# Swaps in a minibinder against a pyridoxamine 5'-phosphate oxidase family protein

The target is a pyridoxamine 5'-phosphate oxidase family protein from Desulfuromonadales.

Target sequence: MISKKLKQFIEGSSFAFVASADQRARPHLAAAEHLKVSDPRHIVFDSWVCPKTLENVVEVPRLALAVVDPISARGYQLECFVESAVEASASSGRNATATHQQIHARLVVRIEGILEFAPGPHSDQPLGIEA

Starting binder sequence: GSYIVEELESEDPDYIIIEVEILDASDVRRLLKELRADGFRLIMFEYNKENEDEVTLRFEVPRGSGRARRKIKRLLRR

Folding the sequences together gives this model.
């Protein structure tokens, strides 16, 4: 479960790395911004999710998220199950000159594990809720 | 495996929504492969929180595509 301290770290980060894989275990790495911790077990991505991640998670509903402090090179890996994805209407940005061809989906993921994420031998160590 | 197919109204009058409840998530890849080639657009999925083998999909389909429901049922019949 995500502690208040970890929530502040996640929501204060400029971006996260998002790893997914297809049915043949081919990995894909994406970047996502503006992660919201909606409750101690859930993270929501409101928009800006790459199409390949969406293709992967419909068939294999698993993600790994990495949120890292770029100065210390330390952070957290979150093991997630993808509960849902819902495409947002492109008309939400109508009248703008911005590209309408980008897919915006709201992803809801459930946290199943929290690991240390760092270079070196202590990476992948399981963490409790108050790491 | 078992499945449920329903037609829903879309907010866009030129389209309908086909909702498919799949009781064996392994069927998802085969369905998407076939329907993507035919221009069916996946707009939503939701896994059952209590049984991760069950998933609901929604496809956006042009209203004039008369056979869309039957095609989905045929693909899932295997």
């Amino acid at each position: 479960m995500i502690s208040k301290k970890l929530k502040q770290f996640i929501e204060g980060s400029s971006f996260a790395f998002v790893a997914s894989a297809d049915q043949r275990a081919r990995p894909h790495l994406a970047a996502a911004e503006h992660l919201k911790v909606s409750d101690p077990r859930h993270i929501v991505f409101d928009s800006w999710v790459c199409p390949k991640t969406l293709e992967n998670v419909v068939e294999v509903p698993r993600l790994a998220l990495a949120v890292v402090d770029p100065i210390s090179a330390r952070g957290y890996q979150l093991e997630c199950f993808v509960e849902s994805a819902v495409e947002a209407s492109a008309s939400s940005g109508r009248n703008a000159t911005a590209t309408h061809q980008q897919i915006h989906a709201r992803l809801v993921v459930r946290i199943e594990g929290i690991l240390e994420f760092a270079p070196g031998p202590h990476s992948d160590q399981p963490l409790g809720i108050e790491a | 495996g078992s499945y449920i197919v329903e037609e829903l109204e879309s907010e866009d009058p030129d389209y309908i929504i086909i909702e498919v409840e799949i009781l064996d998530a392994s069927d998802v890849r085969r369905l998407l492969k076939e329907l993507r080639a035919d221009g069916f657009r996946l707009i939503m999925f939701e896994y059952n929180k209590e049984n991760e083998d069950e998933v609901t999909l929604r496809f956006e389909v042009p209203r004039g595509s008369g056979r869309a429901r039957r095609k989905i049922k045929r693909l899932l019949r295997r």

All structures and binding changes described here are computed predictions, and none has been checked by experiment.

## E46D

The first template is the starting binder, in which Glu46 on strand 3 rests against the target's Ser84. The swap E46D keeps the negative charge and removes one methylene. The candidate ranks worse and is set aside. Asp46 still touches Ser84, so the contacts do not explain the drop. Aspartate's weaker preference for β-strands may contribute.

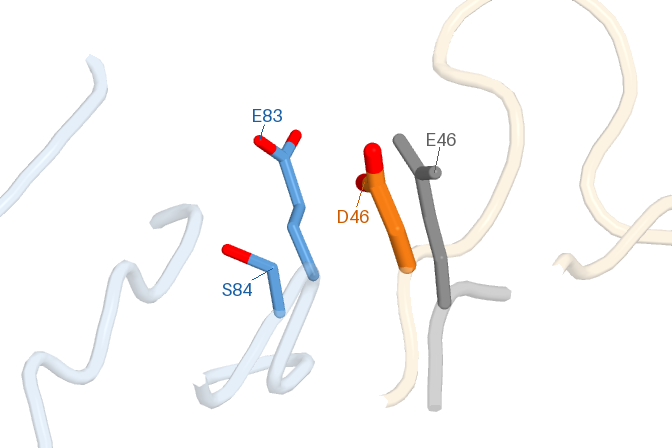
E46D beside target Glu83 and Ser84, with the old side chain in gray, the new one in orange and target residues in blue. Here and below, any dashes link polar atoms that lie close in one sampled model; a bond that most other predictions lack is treated as absent in the text.

## F45Y

Binder Phe45, also on strand 3, sits among the target's Val57, Val58, Val82, Ser84 and Ala85, and its backbone hydrogen-bonds to that of Ala85. F45Y adds a hydroxyl to the ring. Computed binding goes down, and Phe45 stays. The new complex cannot be modelled reliably, but this largely nonpolar pocket probably offers the hydroxyl little room or no good hydrogen-bond partner.

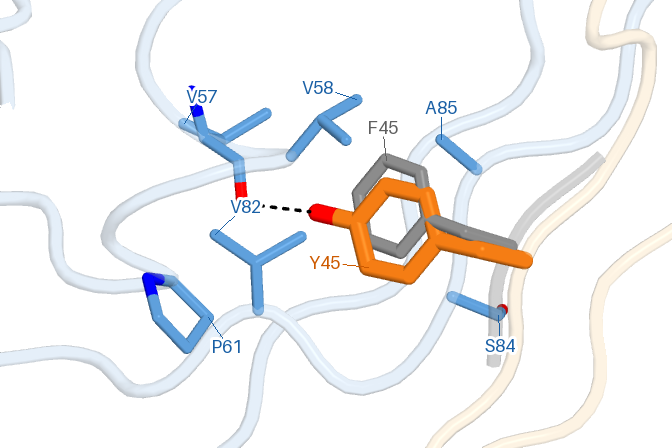
F45Y among target Val57, Val58, Pro61, Val82, Ser84 and Ala85.

## Y47H

Y47H puts a smaller, more polar ring on strand 3. Binder Tyr47 lies against the target's Pro61 and Phe81, hydrogen-bonds to the backbone of Val58, and pairs backbone to backbone with Glu83. The candidate ranks about level with the template, which is retained.

His47 keeps the Phe81 contact and the Glu83 pairing but reaches neither Pro61 nor Val58, and binder Lys49 loses touch with Glu83. A flat ring against Phe81, together with the backbone bond, may supply most of what this position needs.

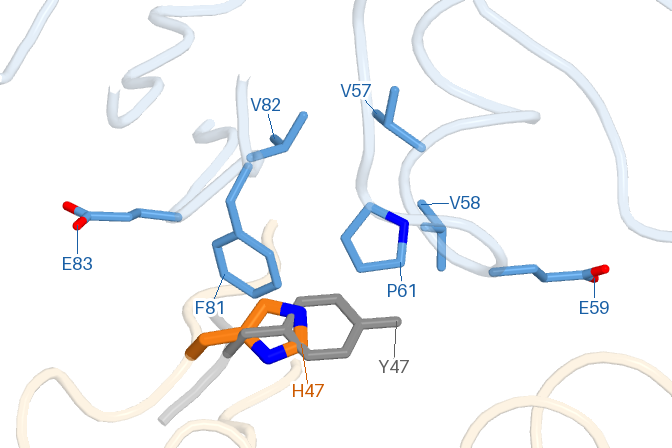
Y47H with nearby target residues, including Val58, Pro61, Phe81 and Glu83.

## R41M

Binder Arg41, on strand 3, forms a salt bridge with the target's Glu87. R41M substitutes a long but uncharged side chain. The swap is predicted to diminish binding sharply and is dropped. No dependable bound structure emerges. Methionine cannot pair with a carboxylate, so loss of the salt bridge is a likely cause.

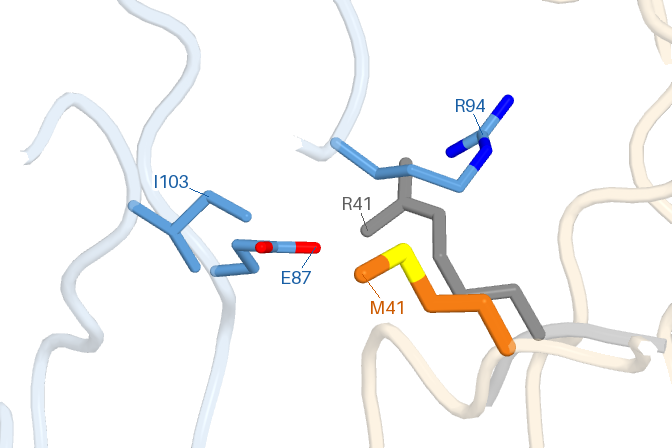
R41M with target Glu87, Arg94 and Ile103.

## V28G and L42W

The binder's Val28 on helix 1 and Leu42 on strand 3 both touch the target's Val58. V28G removes one side chain while L42W enlarges the other. Together they rank worse, and neither is kept. The binder's placement becomes uncertain. Glycine may loosen the helix, or tryptophan may crowd Val58, but the two effects cannot be separated.

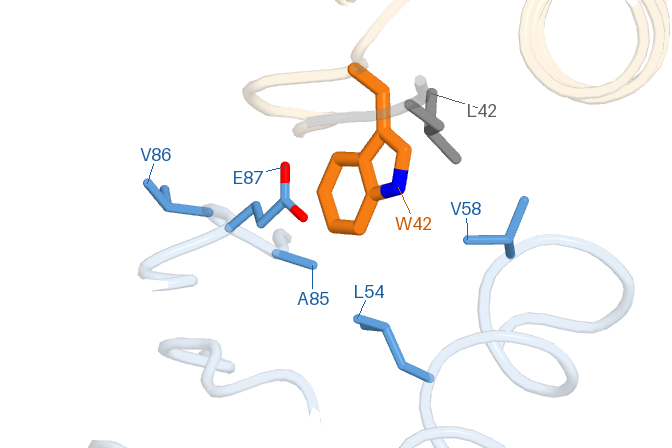
L42W with target Leu54, Val58, Ala85, Val86 and Glu87.

## V28L and L42R

The same binder residues beside target Val58 change again, with V28L adding nonpolar bulk and L42R introducing a positive charge. Computed binding goes down steeply, leaving the template as it is. The predicted complex is too doubtful for its contacts to be read. A charge against the nonpolar Val58 is a plausible cost, though Leu28 could share the blame.

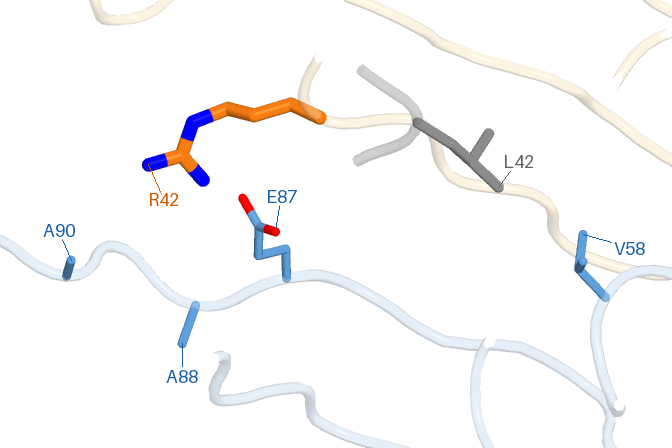
L42R, overlaid on the template's pose, with target Val58, Glu87, Ala88 and Ala90.

## R29L and F45A

Binder Arg29, on helix 1, touches the target's Gln23 and Glu59, while binder Phe45 fills the pocket around target Val57, Val58 and Val82. This candidate combines R29L with F45A. It ranks far worse and is discarded. No clear binding mode is found. Cutting the ring back to a methyl group probably leaves the pocket empty, although losing the arginine may also matter.

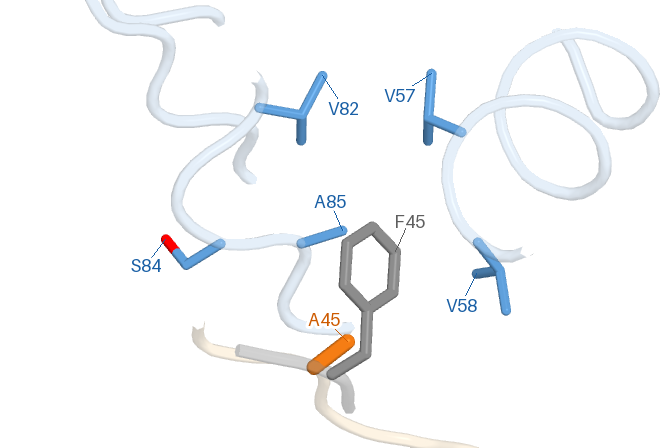
F45A with target Val57, Val58, Val82, Ser84 and Ala85.

## L35V

L35V shortens a nonpolar side chain on the binder's helix 1, where Leu35 has no lasting contact with the target. The candidate ranks better and becomes the template. Val35 also stays clear of the target, so the contacts offer no explanation. A smaller residue might let the helix settle differently against the binder's own sheet.

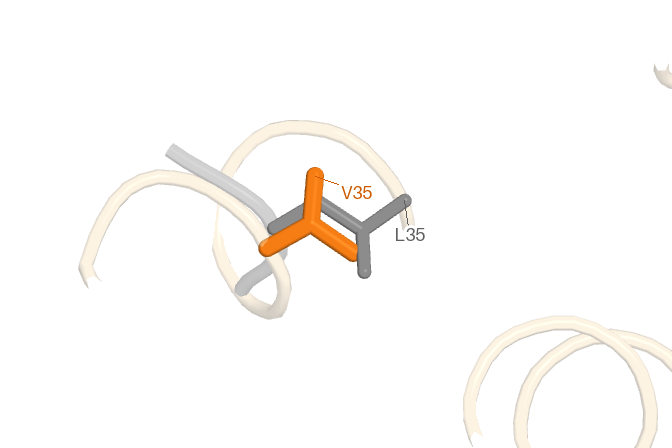
L35V, with no target residue close enough to draw.

## F45R

On the template that now carries Val35, F45R replaces the ring in the target's valine-lined pocket with a long, charged side chain. A large fall in computed binding follows, and the swap is rejected. The binder cannot be placed with any certainty. Arginine would likely have to shed water to enter the pocket, and the valines offer no compensating charge.

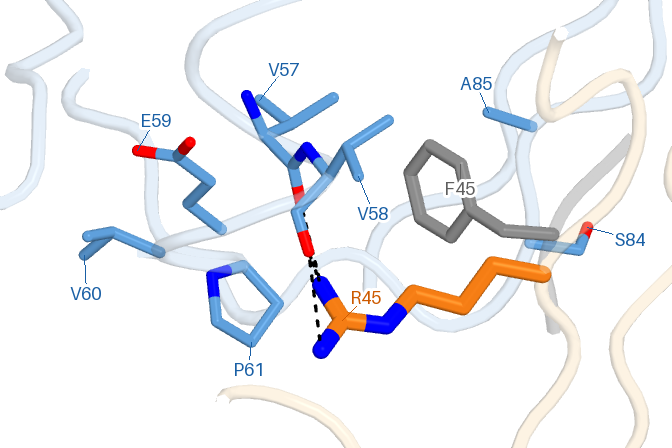
F45R with surrounding target residues, including Val57, Val58, Ser84 and Ala85.

## F45V

F45V keeps binder position 45 nonpolar but shrinks the residue that spans target Val57, Val58, Val82, Ser84 and Ala85. The candidate ranks far worse, so phenylalanine remains.

Val45 holds the backbone bond to Ala85 and still touches Val58 and Ala85, but falls short of Val57, Val82 and Ser84. Taken with the other swaps here, this suggests that the pocket needs a side chain that is both large and nonpolar.

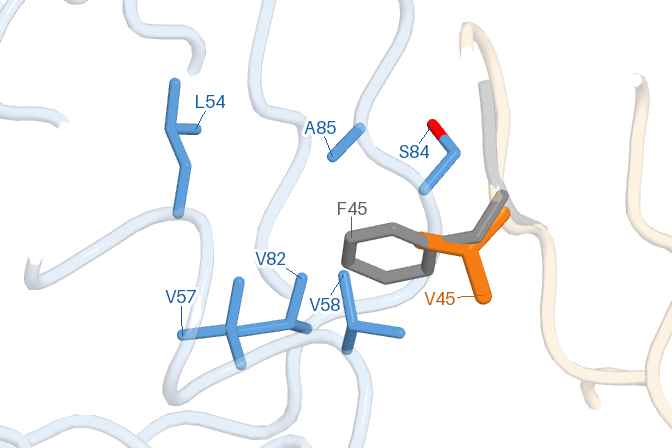
F45V with target Leu54, Val57, Val58, Val82, Ser84 and Ala85.

## E52R

Glu52, in a binder loop, makes salt bridges with the target's Arg62 and Arg110, leans on Phe81, and sits near the like-charged Glu112. E52R reverses its charge. The swap is predicted to boost binding and joins L35V in the template.

Arg52 keeps the Phe81 contact and forms a salt bridge with Glu112, although it now lies near the positive Arg62 and Arg110. Binder Leu32 also gains a contact with target Glu59. Charge alone does not explain the improvement. Arginine's length may let it pair well with Glu112 while its stem lies along Phe81.

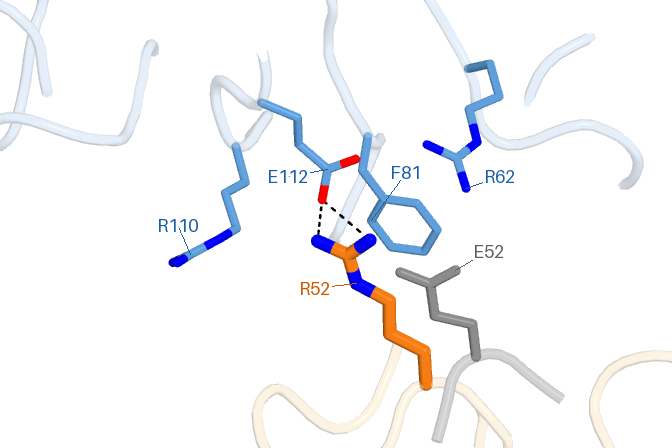
E52R with target Arg62, Phe81, Arg110 and Glu112.

## E46H

E46H places a mostly neutral ring where binder Glu46 meets the target's Ser84. Computed binding goes down by a wide margin, and glutamate is kept. His46 still touches Ser84, but binder Val28 parts from target Val58, hinting at a shift in how the binder sits. Both aspartate and histidine preserve the local contact yet rank lower, so glutamate's combination of length and charge may be what counts.

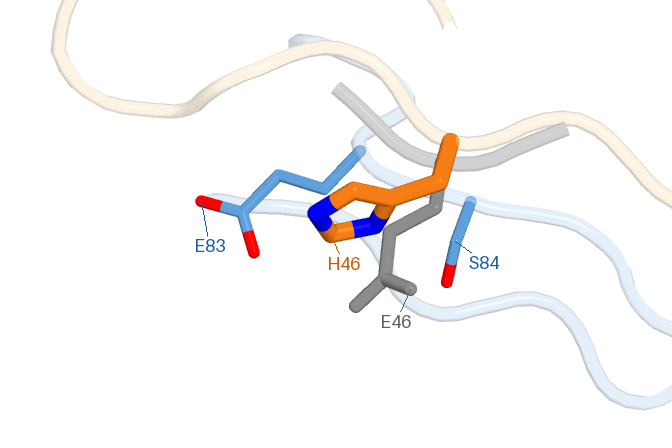
E46H beside target Glu83 and Ser84.

## M44V

Binder Met44, on strand 3, lies against the target's Val86. M44V exchanges its long, flexible side chain for a short, branched one. The candidate ranks far worse and goes no further.

Val44 still meets Val86, but helix 1 loses contacts: binder Val28 leaves target Val58, and binder Arg29 and Leu32 leave target Glu59. Methionine may help hold the binder at an angle that lets strand and helix engage together.

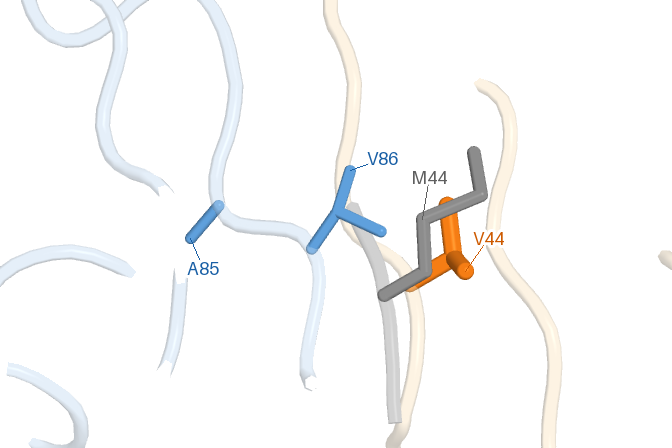
M44V beside target Ala85 and Val86.

## Y47R and R52F

In this template, binder Tyr47 touches target Pro61 and Phe81 and pairs with the Glu83 backbone, while binder Arg52 touches Phe81 and bridges to Glu112. Y47R and R52F make the aromatic and charged positions trade roles. The pair is predicted to diminish binding greatly and is not carried forward. No trustworthy arrangement of the complex results. The lost ring at 47, the lost salt bridge at 52, or both could be responsible.

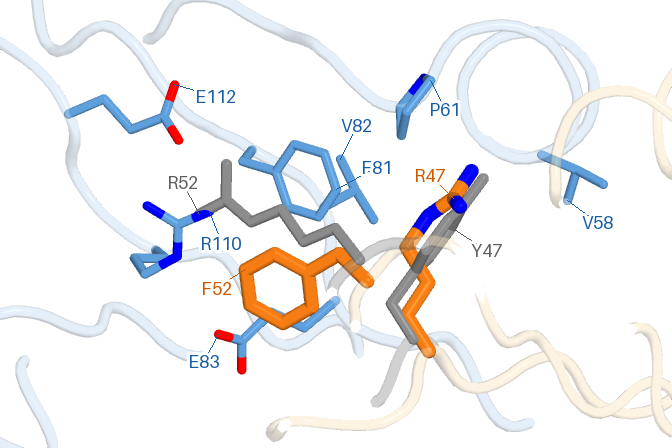
Y47R and R52F with target residues including Pro61, Phe81, Glu83, Arg110 and Glu112.

## V28K and P62K

V28K and P62K add two lysines to the binder. Val28 on helix 1 touches the target's Val58, whereas Pro62 on strand 4 makes no persistent contact. Computed binding goes up, and both swaps enter the template.

Lys28 hydrogen-bonds to the backbone of Val58, and Lys62 remains off the interface. Binder Arg41 gains a hydrogen bond to the backbone of target Ala90, a residue that binder Ile43 now touches too, while binder Arg29 and Leu32 lose target Glu59. The new hydrogen bonds may account for the gain, but removing proline could also relax strand 4. Neither swap is tested alone.

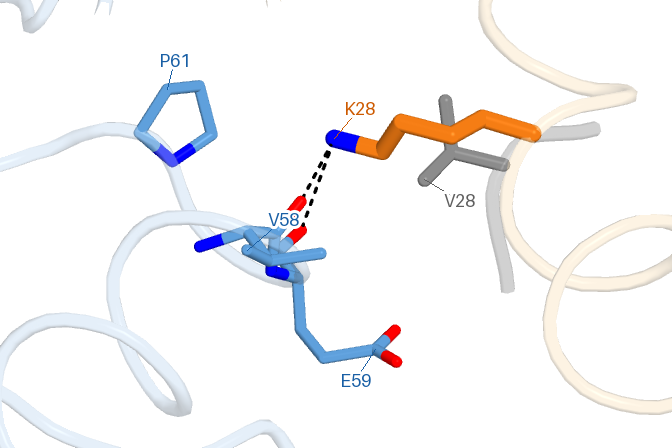
V28K with target Val58, Glu59 and Pro61.

## E6K

E6K reverses the charge of binder Glu6, a strand 1 residue with no regular partner on the target. Computed binding is essentially unchanged, and the template stands. Lys6 finds no partner either, so this charge is probably too remote to matter.

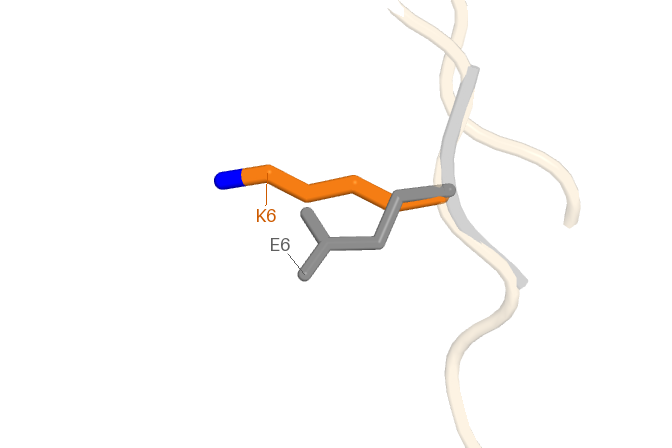
E6K, with no target residue near enough to show.

## D53N

Binder Asp53 follows Arg52 in the loop but does not itself engage the target. D53N removes its charge while keeping its shape. The candidate ranks about the same and is not adopted. Asn53 likewise makes no stable contact, which suggests that the charge here matters less than the one next door.

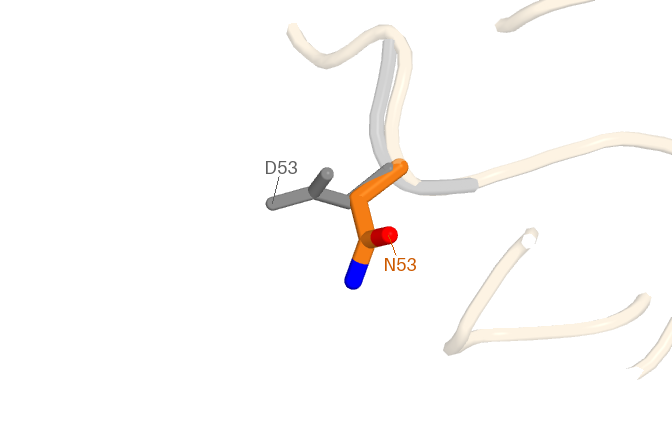
D53N, with no target residue within drawing range.

## L57F

L57F enlarges binder Leu57, on strand 4, which has no sustained contact with the target. Predicted binding holds about steady, so leucine stays. Phe57 remains outside the interface, while binder Lys28 picks up a contact with target Glu59. The fold appears to accommodate the ring, and the added contact brings no evident benefit.

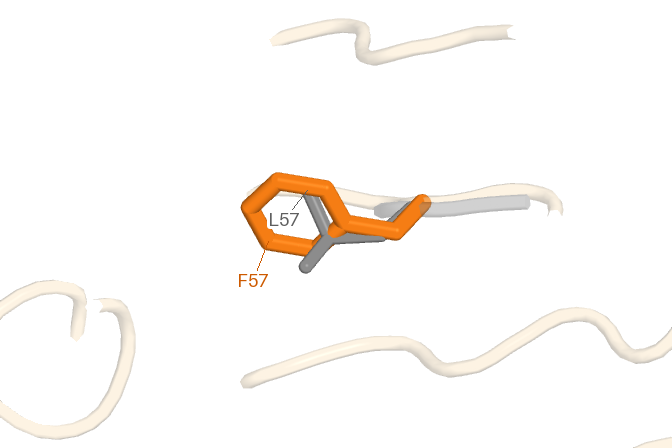
L57F, with no target residue close enough to appear.

## Y47E

Binder Tyr47 now rests against the target's Pro61, Phe81 and Glu83 and keeps its backbone bond to Glu83. Y47E replaces the ring with an acidic side chain. The candidate ranks far worse, and tyrosine is retained. Its bound position is unresolved. Glutamate probably gives up the packing against Phe81 and may be repelled by Glu83, a reading consistent with histidine being tolerated here.

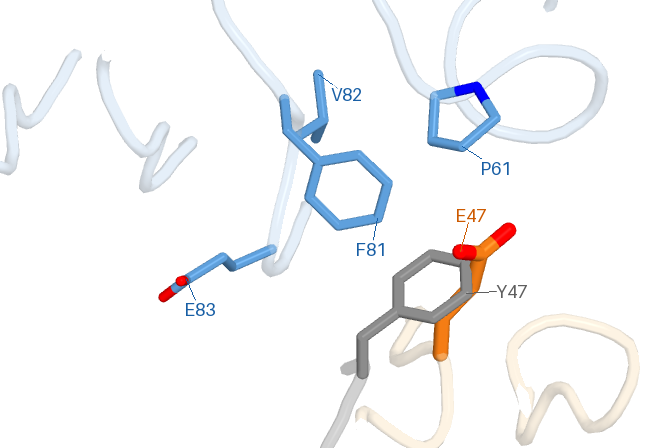
Y47E with target Pro61, Phe81, Val82 and Glu83.

## L35V, E52R, V28K and P62K together

The best design carries these four swaps. It ranks far better than the starting binder, and its interface is predicted with confidence.

Final binder sequence: GSYIVEELESEDPDYIIIEVEILDASDKRRLLKEVRADGFRLIMFEYNKENRDEVTLRFEVKRGSGRARRKIKRLLRR

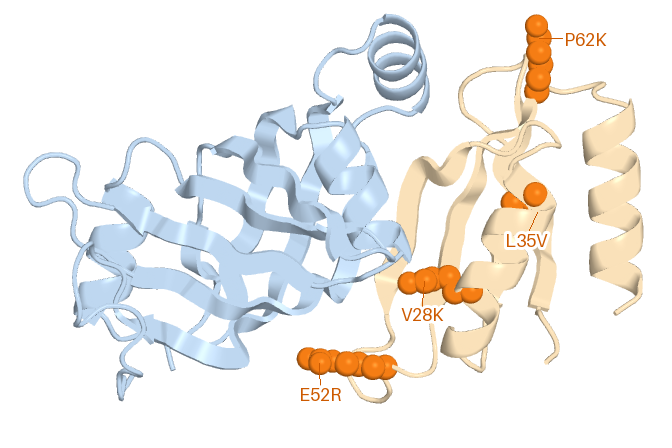
The whole final complex, with the target in pale blue, the binder in pale orange and the side chains that differ from the start as orange spheres.

## What this target wants from a binder

The predictions favor a binder strand that pairs with the target's backbone at Glu83, Ala85 and Glu87, here through binder Tyr47, Phe45 and Ile43. Position 45 does best with phenylalanine in the valine-lined pocket, and position 47 appears to need a ring, either tyrosine or histidine. Binder Arg41 supplies a positive charge for target Glu87. The long side chains of binder Met44 and Glu46 are preferred over the alternatives tried, even though those keep the same local contacts.

Around target Val58, the favored design has nonpolar Leu32 and Leu42, with Lys28 reaching the target's backbone. At binder position 52, arginine paired with target Glu112 is favored over glutamate despite the arginines nearby. Binder Val35 seems to help indirectly, and the benefit of Lys28 cannot be separated from that of Lys62. The final model also places binder Asp12, Tyr15, Arg41 and Glu60 around target Arg94 and pairs binder Arg36 with target Glu59, though no swap isolates those contacts.

The predictions argue against a smaller, charged or hydroxyl-bearing residue at binder position 45, an acid at 47, loss of the charge at 41, and shortening at 44 or 46. Tryptophan or arginine at 42 and arginine at 47 also look unfavorable, but that evidence comes only from paired swaps.